User: The target is a helix-turn-helix transcriptional regulator from Bacillota, possibly a single domain of it.

Target: MYERYAALRDERKLTNYKVAMGTGITKSTFSDWKKGRSNPKTDKLMKIANYLGVSLEELVNEEVKTG

Starting antibody Fv: VH: QVQLVESGGGLIQPGGSLRLSCAVSGFTVSKYLMTWVRQAPGKGLEWVSVIFQYGLTTYADSVVGRFTISRDNSKNTLYLQMNSLRAEDTAVYYCASSPRPGPAGLPLEYWGQGTLVTVSS VL: DIQMTQSPSTLSASVGDRVTITCRASQSIENDLAWYQQKPGKAPKLLIYDASTLQSGVPSRFSGSGSGTEFTLTISSLQPDDFATYYCQQGFFGLKWTFGQGTKVDIK

Predicted starting complex, target first:
């Protein structure tokens, strides 16, 4: 899940800082996600997906669906 | 060719309601984020509301609880429902969109011509 | 919320002048800044995004620079078509957009 997010983020040349600021989600949420301590809750995942311009399914699905 | 055309502006009394429409041509209204930006006469630009590609909505503090952004894919139209209107809501309302990949909401490449809303006794 | 402050609020200039407009963010927005031009009775027109990237179809006399909290729009040689009001905009930090108050460029 984090790896899929990180690929989408990097494709758009973003940082976790920029995504955190753009979504209003705390930096600790991204740190915990990256380190595998916890996944963001569904409401946070929806904000991240909308910020990146992808569906929630595309964000959480390990299958690559980029054109 | 992309075109955004606002309509539904007019004169309304304080406390009234009005619905603005933005007819979209050249792309499906859900493909890009869609936003409303307003400009009071002789003043600067003020962001009002956004609806993201997958349905998340956000609002400026000045309008939250009173305005509702929505879209109708079958009519390819963006809406702004404005309730409990106040004199300070008097402005030209623009429909705008950002088609670029990357952070949602940047930059606003497509703009409509605007529609004037006047809230006055 | 992130506040965007432009300076100057107005300026007077002649055709051929180099014009510089600045925009300050209340906290770092990295390079998430756009510049718009607006003429009376018209919708804003995007000039620059990502602080320094020129939008397609915009004349090369326009340029943008800066990052973090300080940003500059420069018109290298002012043309008659450039008398307008210019706005900066930060890009959706904290689920909100913020415009600067605008800079009006008038003929001297």
């Amino acid at each position: 899940m984090y790896e899929r997010y990180a690929a989408l983020r990097d494709e758009r040349k973003l940082t976790n800082y920029k995504v955190a600021m753009g979504t209003g989600i705390t930096k600790s949420t991204f740190s915990d996600w990256k380190k595998g301590r916890s996944n963001p809750k569904t409401d946070k995942l929806m904000k991240i997906a909308n910020y990146l311009g992808v569906s929630l399914e595309e964000l959480v699905n390990e299958e690559v669906k980029t054109g | 060719q992309v075109q955004l055309v606002e309509s539904g502006g007019g004169l309304i009394q304080p406390g009234g309601s009005l619905r603005l429409s933005c007819a979209v041509s050249g792309f499906t209204v859900s493909k890009y984020l869609m936003t409303w930006v307003r400009q009071a006469p002789g003043k600067g630009l003020e962001w009002v509301s956004v609806i993201f590609q997958y349905g998340l909505t956000t609002y400026a503090d000045s309008v939250v609880g009173r305005f509702t952004i929505s879209r109708d894919n079958s009519k390819n139209t963006l809406y702004l429902q404005m309730n409990s209107l106040r004199a300070e809501d008097t402005a030209v309302y623009y429909c705008a969109s950002s088609p670029r990949p990357g952070p949602a909401g940047l930059p606003l490449e497509y703009w409509g011509q605007g529609t004037l809303v006047t809230v006055s006794s | 919320d992130i506040q965007m402050t432009q300076s100057p609020s107005t300026l007077s200039a002649s055709v051929g002048d180099r014009v510089t407009i600045t925009c300050r963010a209340s906290q770092s927005i990295e390079n998430d800044l756009a510049w718009y031009q607006q003429k009376p009775g018209k919708a804003p027109k995007l000039l620059i995004y990502d602080a320094s990237t020129l939008q397609s179809g915009v004349p090369s006399r326009f340029s943008g620079s800066g990052s973090g909290t300080e940003f500059t729009l420069t018109i290298s040689s002012l043309q008659p078509d450039d008398f307008a009001t210019y706005y900066c905009q930060q890009g959706f930090f904290g689920l909100k957009w913020t415009f600067g108050q605008g800079t009006k460029v008038d003929i001297k």

What is the site like?

Reply: It spans two stretches of helix and loop, around Y17 to G24 and K47 to S55, offering lysines, tyrosines and exposed backbone. Each chain is numbered sequentially, and antibody residues are marked VH or VL. All structures and outcomes here are computed, with no binding measured.

User: Round one combines VH Y54S and A104R with VL S28E and E30G. Good idea or bad?

Reply: VH Y54 hydrogen-bonds to N50's backbone and lies against G53, V54 and S55. VH A104 and VL S28 bond to Y51 and Y17 respectively, and VL E30 forms a salt bridge with K18. Bad idea, as predicted affinity drops. No reliable pose emerges, perhaps because so many anchors change together.

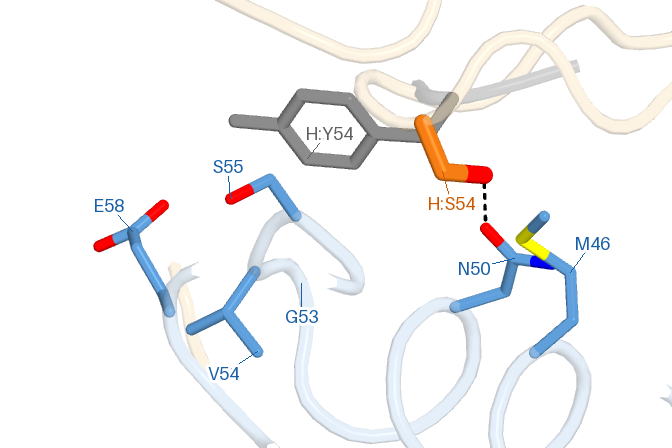
VH Y54S near N50, V54 and S55, with the old side chain gray, the new one orange and target residues blue. These views use one predicted model apiece and draw its polar contacts as dashes; only those that persist from model to model count as bonds in the text.

User: Characterise the outcome of VH F52Y and L56P with VL Q27E and N31A.

Reply: In CDR-H2, both VH residues touch N50, and VH L56 also reaches K47. VL Q27 has no steady contact, and VL N31 grazes K18. Predicted binding is impaired, and the placement is uncertain. Proline may distort the loop, though it isn't tested alone.

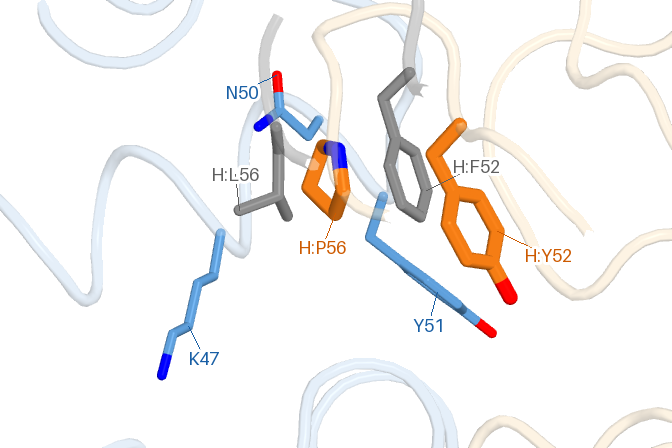
VH L56P and F52Y beside K47, N50 and Y51.

User: Is binding worse or better with VH Y54R and VL L95G?

Reply: The tyrosine covers G53 to S55, while the CDR-L3 leucine rests on T23 and K47. Worse, by prediction, with no dependable pose. Glycine removes the leucine's packing surface, and arginine may substitute poorly for the ring.

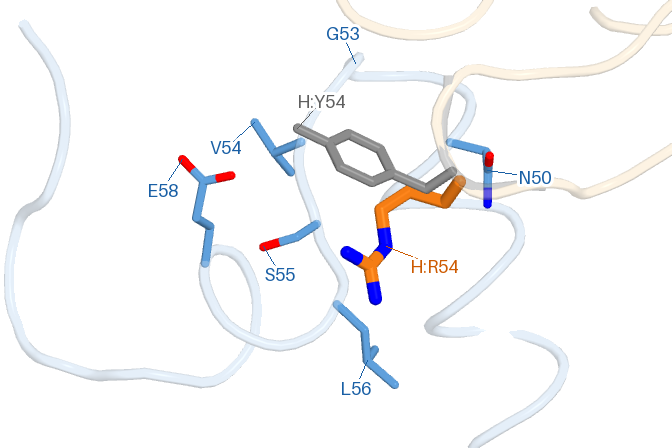
VH Y54R near N50, V54 and S55, laid onto the earlier design's pose.

User: Do VH F52V and VL D32G compromise binding relative to the baseline?

Reply: VH F52 leans on N50, and VL D32 in CDR-L1 pairs with the charge of K18. Yes, they are expected to compromise it. The complex is unresolved, but losing either the ring or the salt bridge could be responsible.

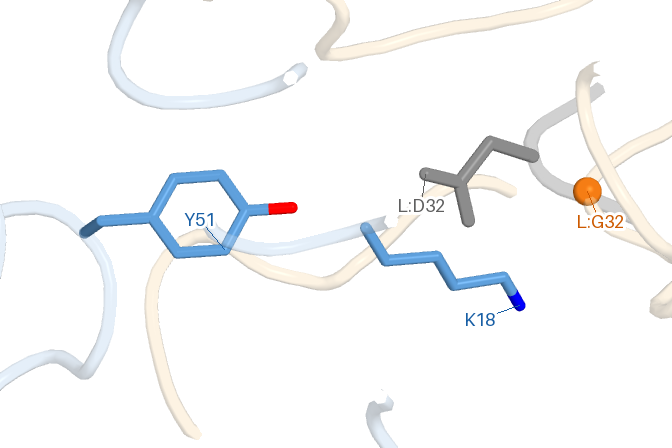
VL D32G with K18 and Y51.

User: Tell me what VH Y54R and A104V with VL S28I and G94I do to affinity.

Reply: In order, the old residues make backbone hydrogen bonds with N50, Y51, Y17 and M21. The set lowers predicted affinity and yields no trustworthy pose. Branched side chains might crowd these close approaches.

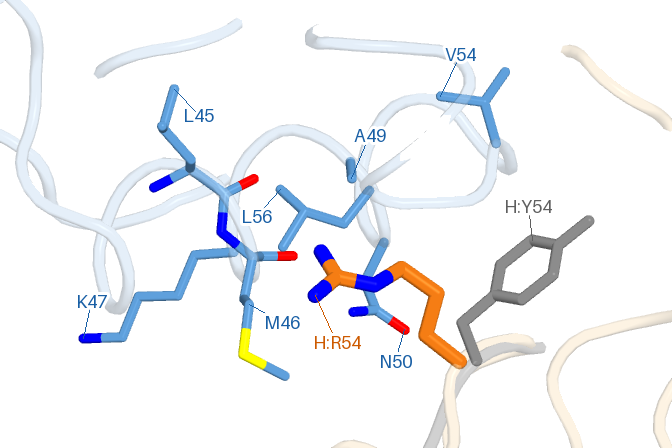
VH Y54R near K47, N50 and V54, superimposed on the earlier design's pose.

User: VH G102S alone: good idea or bad?

Reply: This CDR-H3 glycine only brushes R12, Y51 and L52. Neither, as predicted binding holds about steady, so the baseline stays. Serine meets R12, and CDR-L3 gains contacts with Y17, G22 and Y51, but VH loses packing on K47, N50 and Y51. These changes seem to cancel.

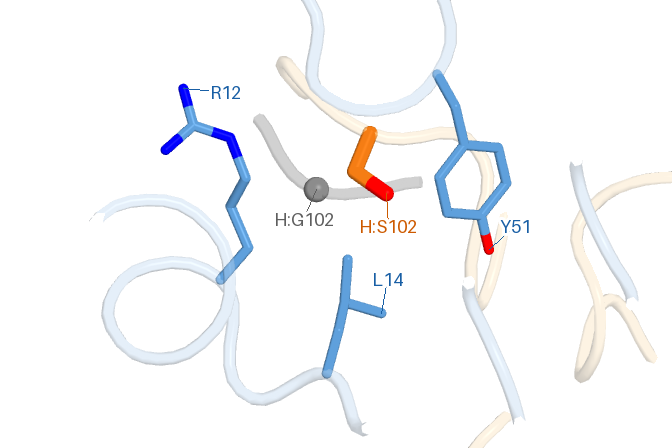
VH G102S beside R12, L14 and Y51.

User: How would you characterise VL G94K?

Reply: The glycine, in CDR-L3, bonds backbone to backbone with M21. Predicted binding improves, and this becomes the baseline. Lysine keeps that bond, adds another to G22's backbone and lies against G24. With no salt bridge appearing, the benefit probably comes from a closer fit where the target's helix ends.

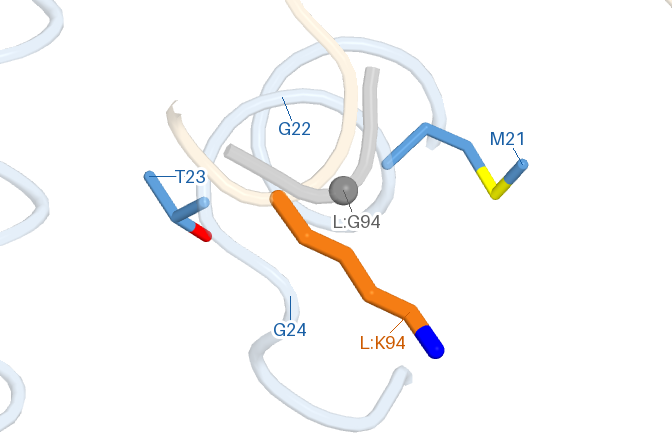
VL G94K along M21, G22, T23 and G24.

User: Worse or better with VH Q53E and VL W97Y?

Reply: VH Q53 skims N50, and VL W97 has no stable contact. Better, in the prediction, and both carry forward. The glutamate only skims N50 and G53, and the tyrosine stays off the target. Elsewhere, VL E30 packs against Y17 and K18 and VL N31 hydrogen-bonds to K18, while VH P103 loses its packing on L14 and Y51. The gain looks indirect.

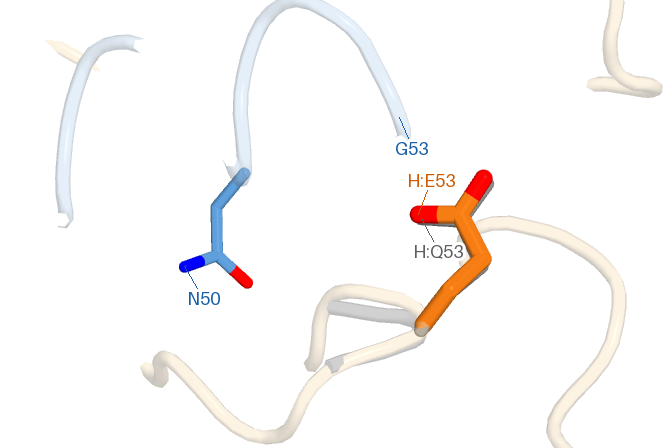
VH Q53E near N50 and G53.

User: Do VH L56I and VL S28R, F93N and L95H compromise binding?

Reply: VH L56 contacts K47 and N50, VL S28 grazes Y17 and M21, and VL F93 covers M21. VL L95 bonds to G22 and rests on T23 and K47. Yes, predicted binding suffers severely, with no credible pose. Making both CDR-L3 hydrophobes polar is a plausible cause.

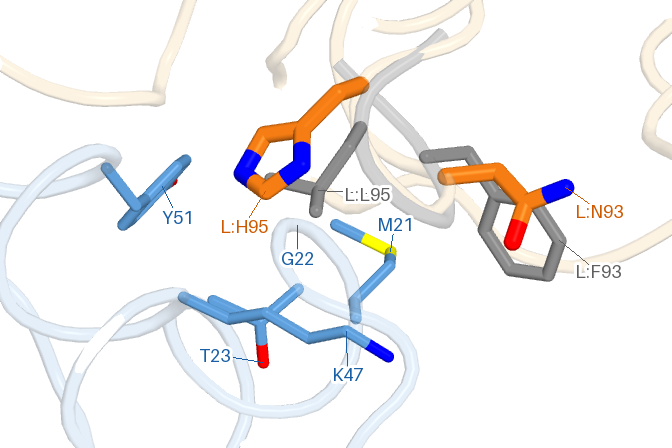
VL L95H and F93N near M21, T23 and K47, laid onto the earlier design's pose.

User: What do VH L33I, Y54M, P99K and E109D do to affinity?

Reply: Only VH Y54 has steady contacts, with G53 to S55. The set raises predicted affinity and becomes the baseline. Methionine packs against V54 and S55, and the other three remain off the target. VH G55 gains a backbone hydrogen bond with N50, and VH A104 reaches K18. The loops may settle more favorably, but no single substitution can take the credit.

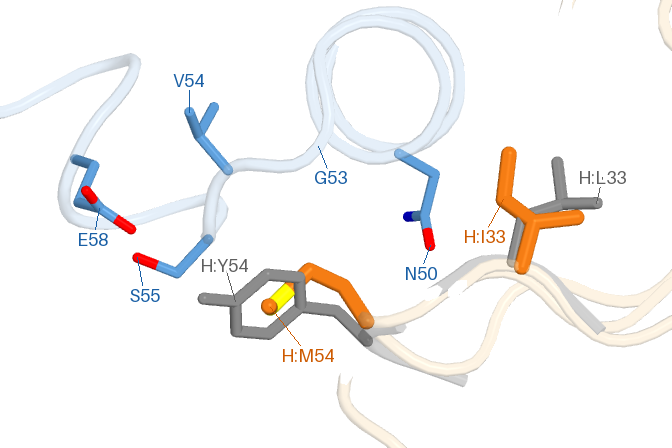
VH Y54M and L33I, with N50, V54 and S55.

User: VH L56A with VL F93M: good idea or bad?

Reply: The leucine lies across K47 and N50, and the phenylalanine on M21. Bad idea, as predicted binding falls sharply and no firm pose remains. Both replacements are nonpolar, suggesting that size and shape matter at one or both positions.

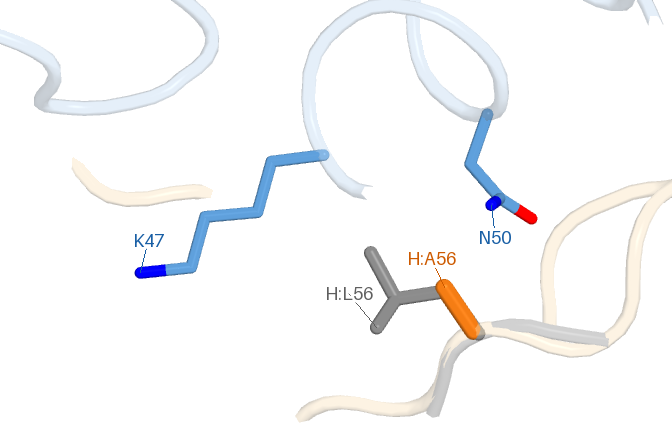
VH L56A near K47 and N50, superimposed on the earlier design's pose.

User: Characterise VL F93W by itself.

Reply: The phenylalanine's partner is M21. Predicted binding is greatly impaired. Tryptophan keeps M21 and reaches Y17, but Y51 loses its hydrogen bond with VH A104 and its packing with VH L106 and VL F92. The larger ring seems to displace the antibody from Y51.

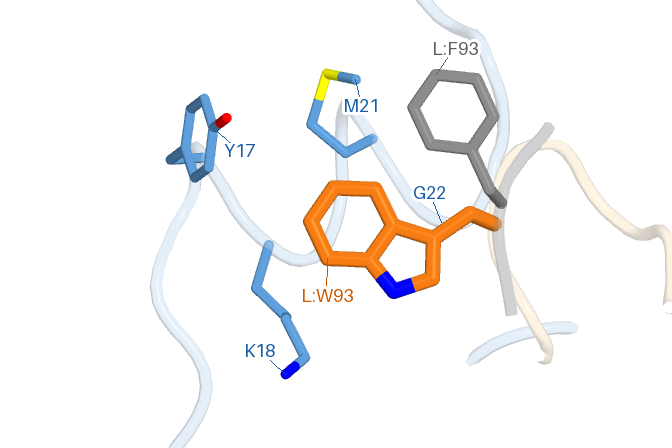
VL F93W beside Y17, K18 and M21.

User: Worse or better with VH F52Y, G55A and R100K plus VL I29L?

Reply: VH F52 touches N50 and Y51, VH G55 bonds to N50, and VH R100 in CDR-H3 bonds to the backbones of both. VL I29 grazes K18 and M21. Much worse, by prediction. The tyrosine keeps only N50, alanine barely reaches it, and lysine and leucine have no steady contact. Despite some new contacts elsewhere, the lost bonds probably matter, since lysine cannot reproduce arginine's spread of hydrogen-bond donors.

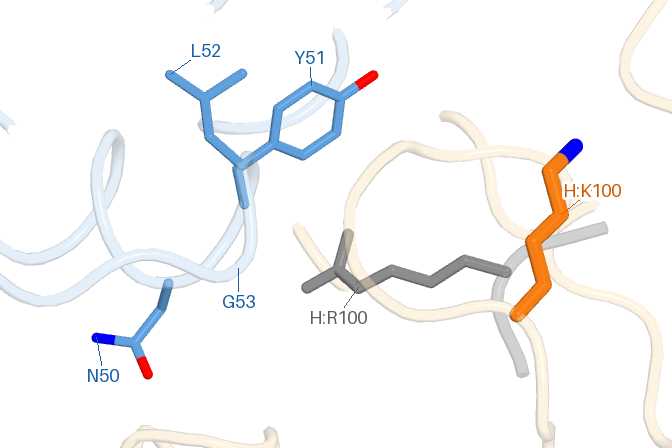
VH R100K near N50, Y51 and L52.

User: Do VH G55L and P103A with VL F92T and F93W compromise binding?

Reply: VH G55 bonds to N50, and VH P103 brushes R12, L14 and Y51. VL F92 packs against Y51, and VL F93 against M21. Yes, the predicted loss is large. Tryptophan retains M21, but the other three hardly touch the target. VH R100 loses its bonds and VH L106 leaves Y51, so the grip there again appears to loosen.

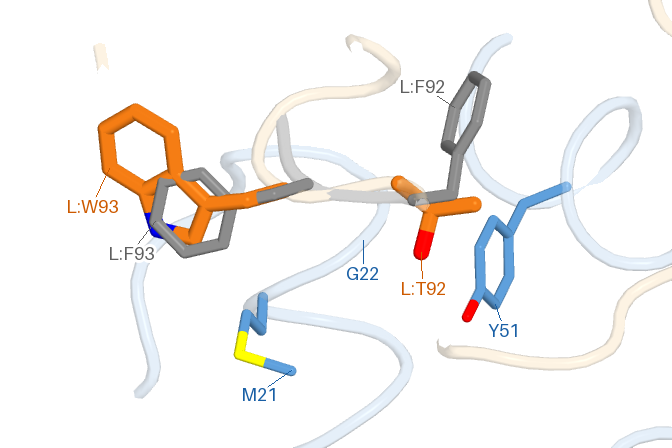
VL F93W and F92T with M21, G22 and Y51.

User: Tell me what VH M54Y and S98V do to affinity.

Reply: The methionine sits on V54 and S55, while the serine has no lasting contact. The pair lowers predicted affinity. Tyrosine regains G53, yet VH A104 loses K18 and its bond to Y51, and VH L106 loses Y51. Either substitution might be shifting CDR-H3.

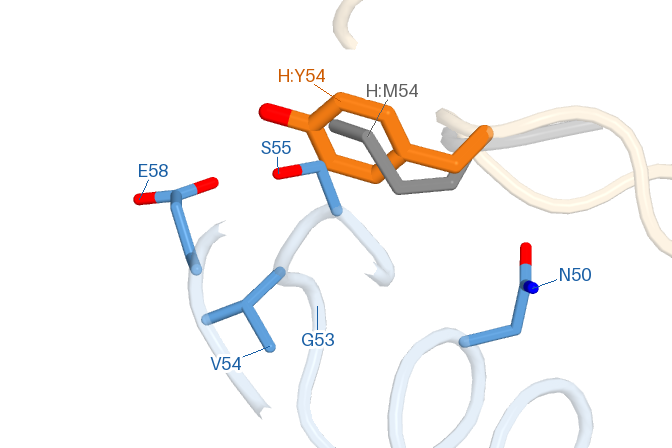
VH M54Y beside G53, V54 and S55.

User: VH A104I with VL L95I: good idea or bad?

Reply: The alanine touches K18 and bonds to Y51, and the leucine engages G22, T23 and K47. Bad idea, with a steep predicted drop and no reliable pose. Isoleucine branches next to the backbone, which may obstruct the hydrogen bonding at either position.

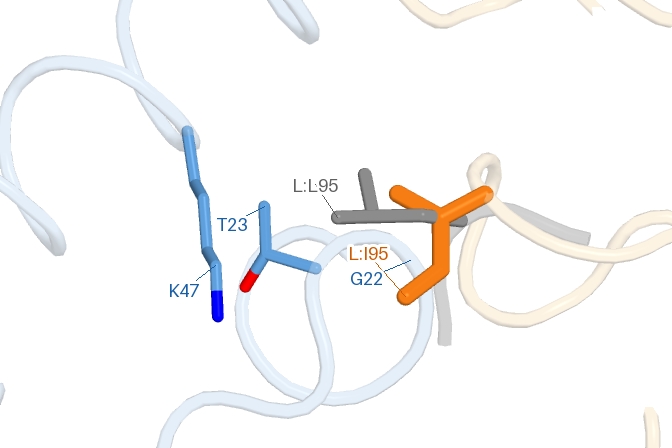
VL L95I near G22, T23 and K47, laid onto the earlier design's pose.

User: Characterise VH F52L and L56E with VL K94N and L95Q.

Reply: The VH pair covers K47, N50 and Y51, and the VL pair spans M21 to G24 and K47. Predicted binding is heavily impaired. The new leucine keeps only N50, and glutamate bonds to N50 but leaves K47. Asparagine drops a bond to G22, and glutamine loses T23 and K47. VH G55 and R100 lose their bonds too. Lost nonpolar packing probably contributes, although VH P103 gains some on Y51 and L52.

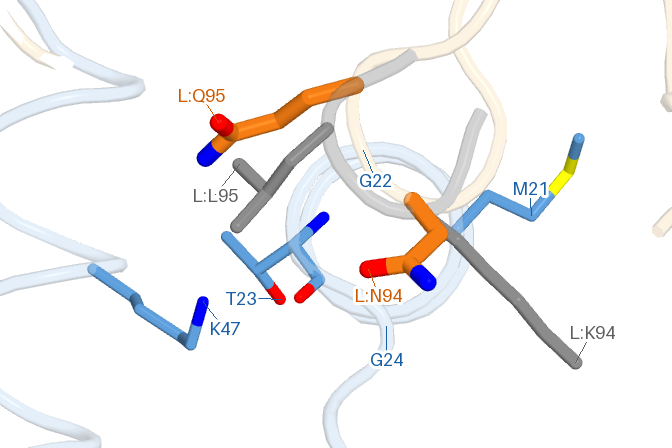
VL K94N and L95Q near M21, G22, T23 and K47.

User: Worse or better with VH M54L and L56I plus VL D32S and F92Y?

Reply: The old VH residues contact V54, S55, K47 and N50. VL D32 pairs with K18, and VL F92 rests on Y51. Far worse, as modelled, with no convincing pose. The missing salt bridge is one suspect among several.

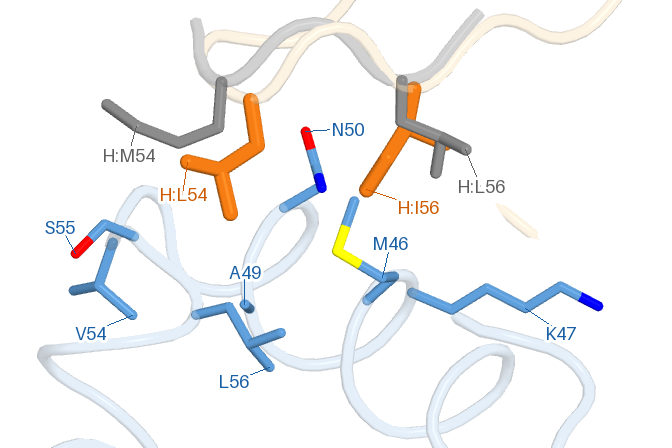
VH M54L and L56I near K47, N50 and V54, superimposed on the earlier design's pose.

User: Which design comes out best?

Reply: The round-ten baseline, carrying VH L33I, Q53E, Y54M, P99K and E109D with VL G94K and W97Y. It has a confidently modelled interface and is predicted to bind far better than the start.

Final design: VH: QVQLVESGGGLIQPGGSLRLSCAVSGFTVSKYIMTWVRQAPGKGLEWVSVIFEMGLTTYADSVVGRFTISRDNSKNTLYLQMNSLRAEDTAVYYCASSKRPGPAGLPLDYWGQGTLVTVSS VL: DIQMTQSPSTLSASVGDRVTITCRASQSIENDLAWYQQKPGKAPKLLIYDASTLQSGVPSRFSGSGSGTEFTLTISSLQPDDFATYYCQQGFFKLKYTFGQGTKVDIK

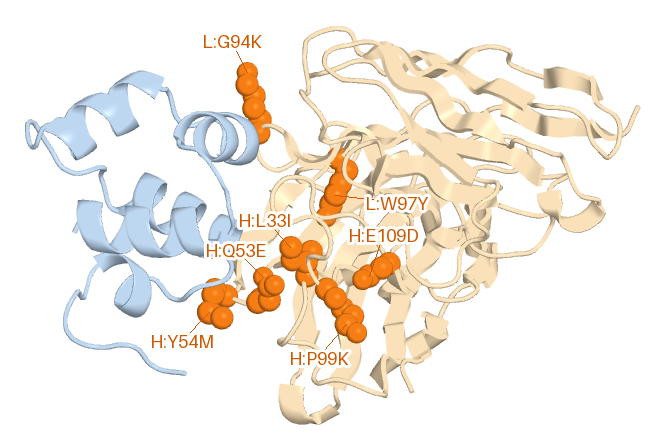
The final complex, with the target pale blue, the antibody pale orange and side chains that differ from the start as orange spheres.

User: So what does this target want from a binder?

Reply: The predictions favor a close grip on N50 and Y51, with hydrogen bonds from VH G55, L56, R100 and A104 and nonpolar packing from VH F52, VH L106 and VL F92. Leucines at VH 56 and VL 95 flank K47, and VH M54 covers V54 and S55. K18 suits the acidic VL E30 and D32, supported by VL N31. Along M21 to G24, the preference is phenylalanine at VL 93 and lysine at VL 94, both backed by single substitutions.

The predictions most clearly disfavor tryptophan at VL 93. They also discourage enlarging VH G55 or A104, replacing VH R100 or either leucine, and removing the acids at K18, though that evidence comes only from combined substitutions.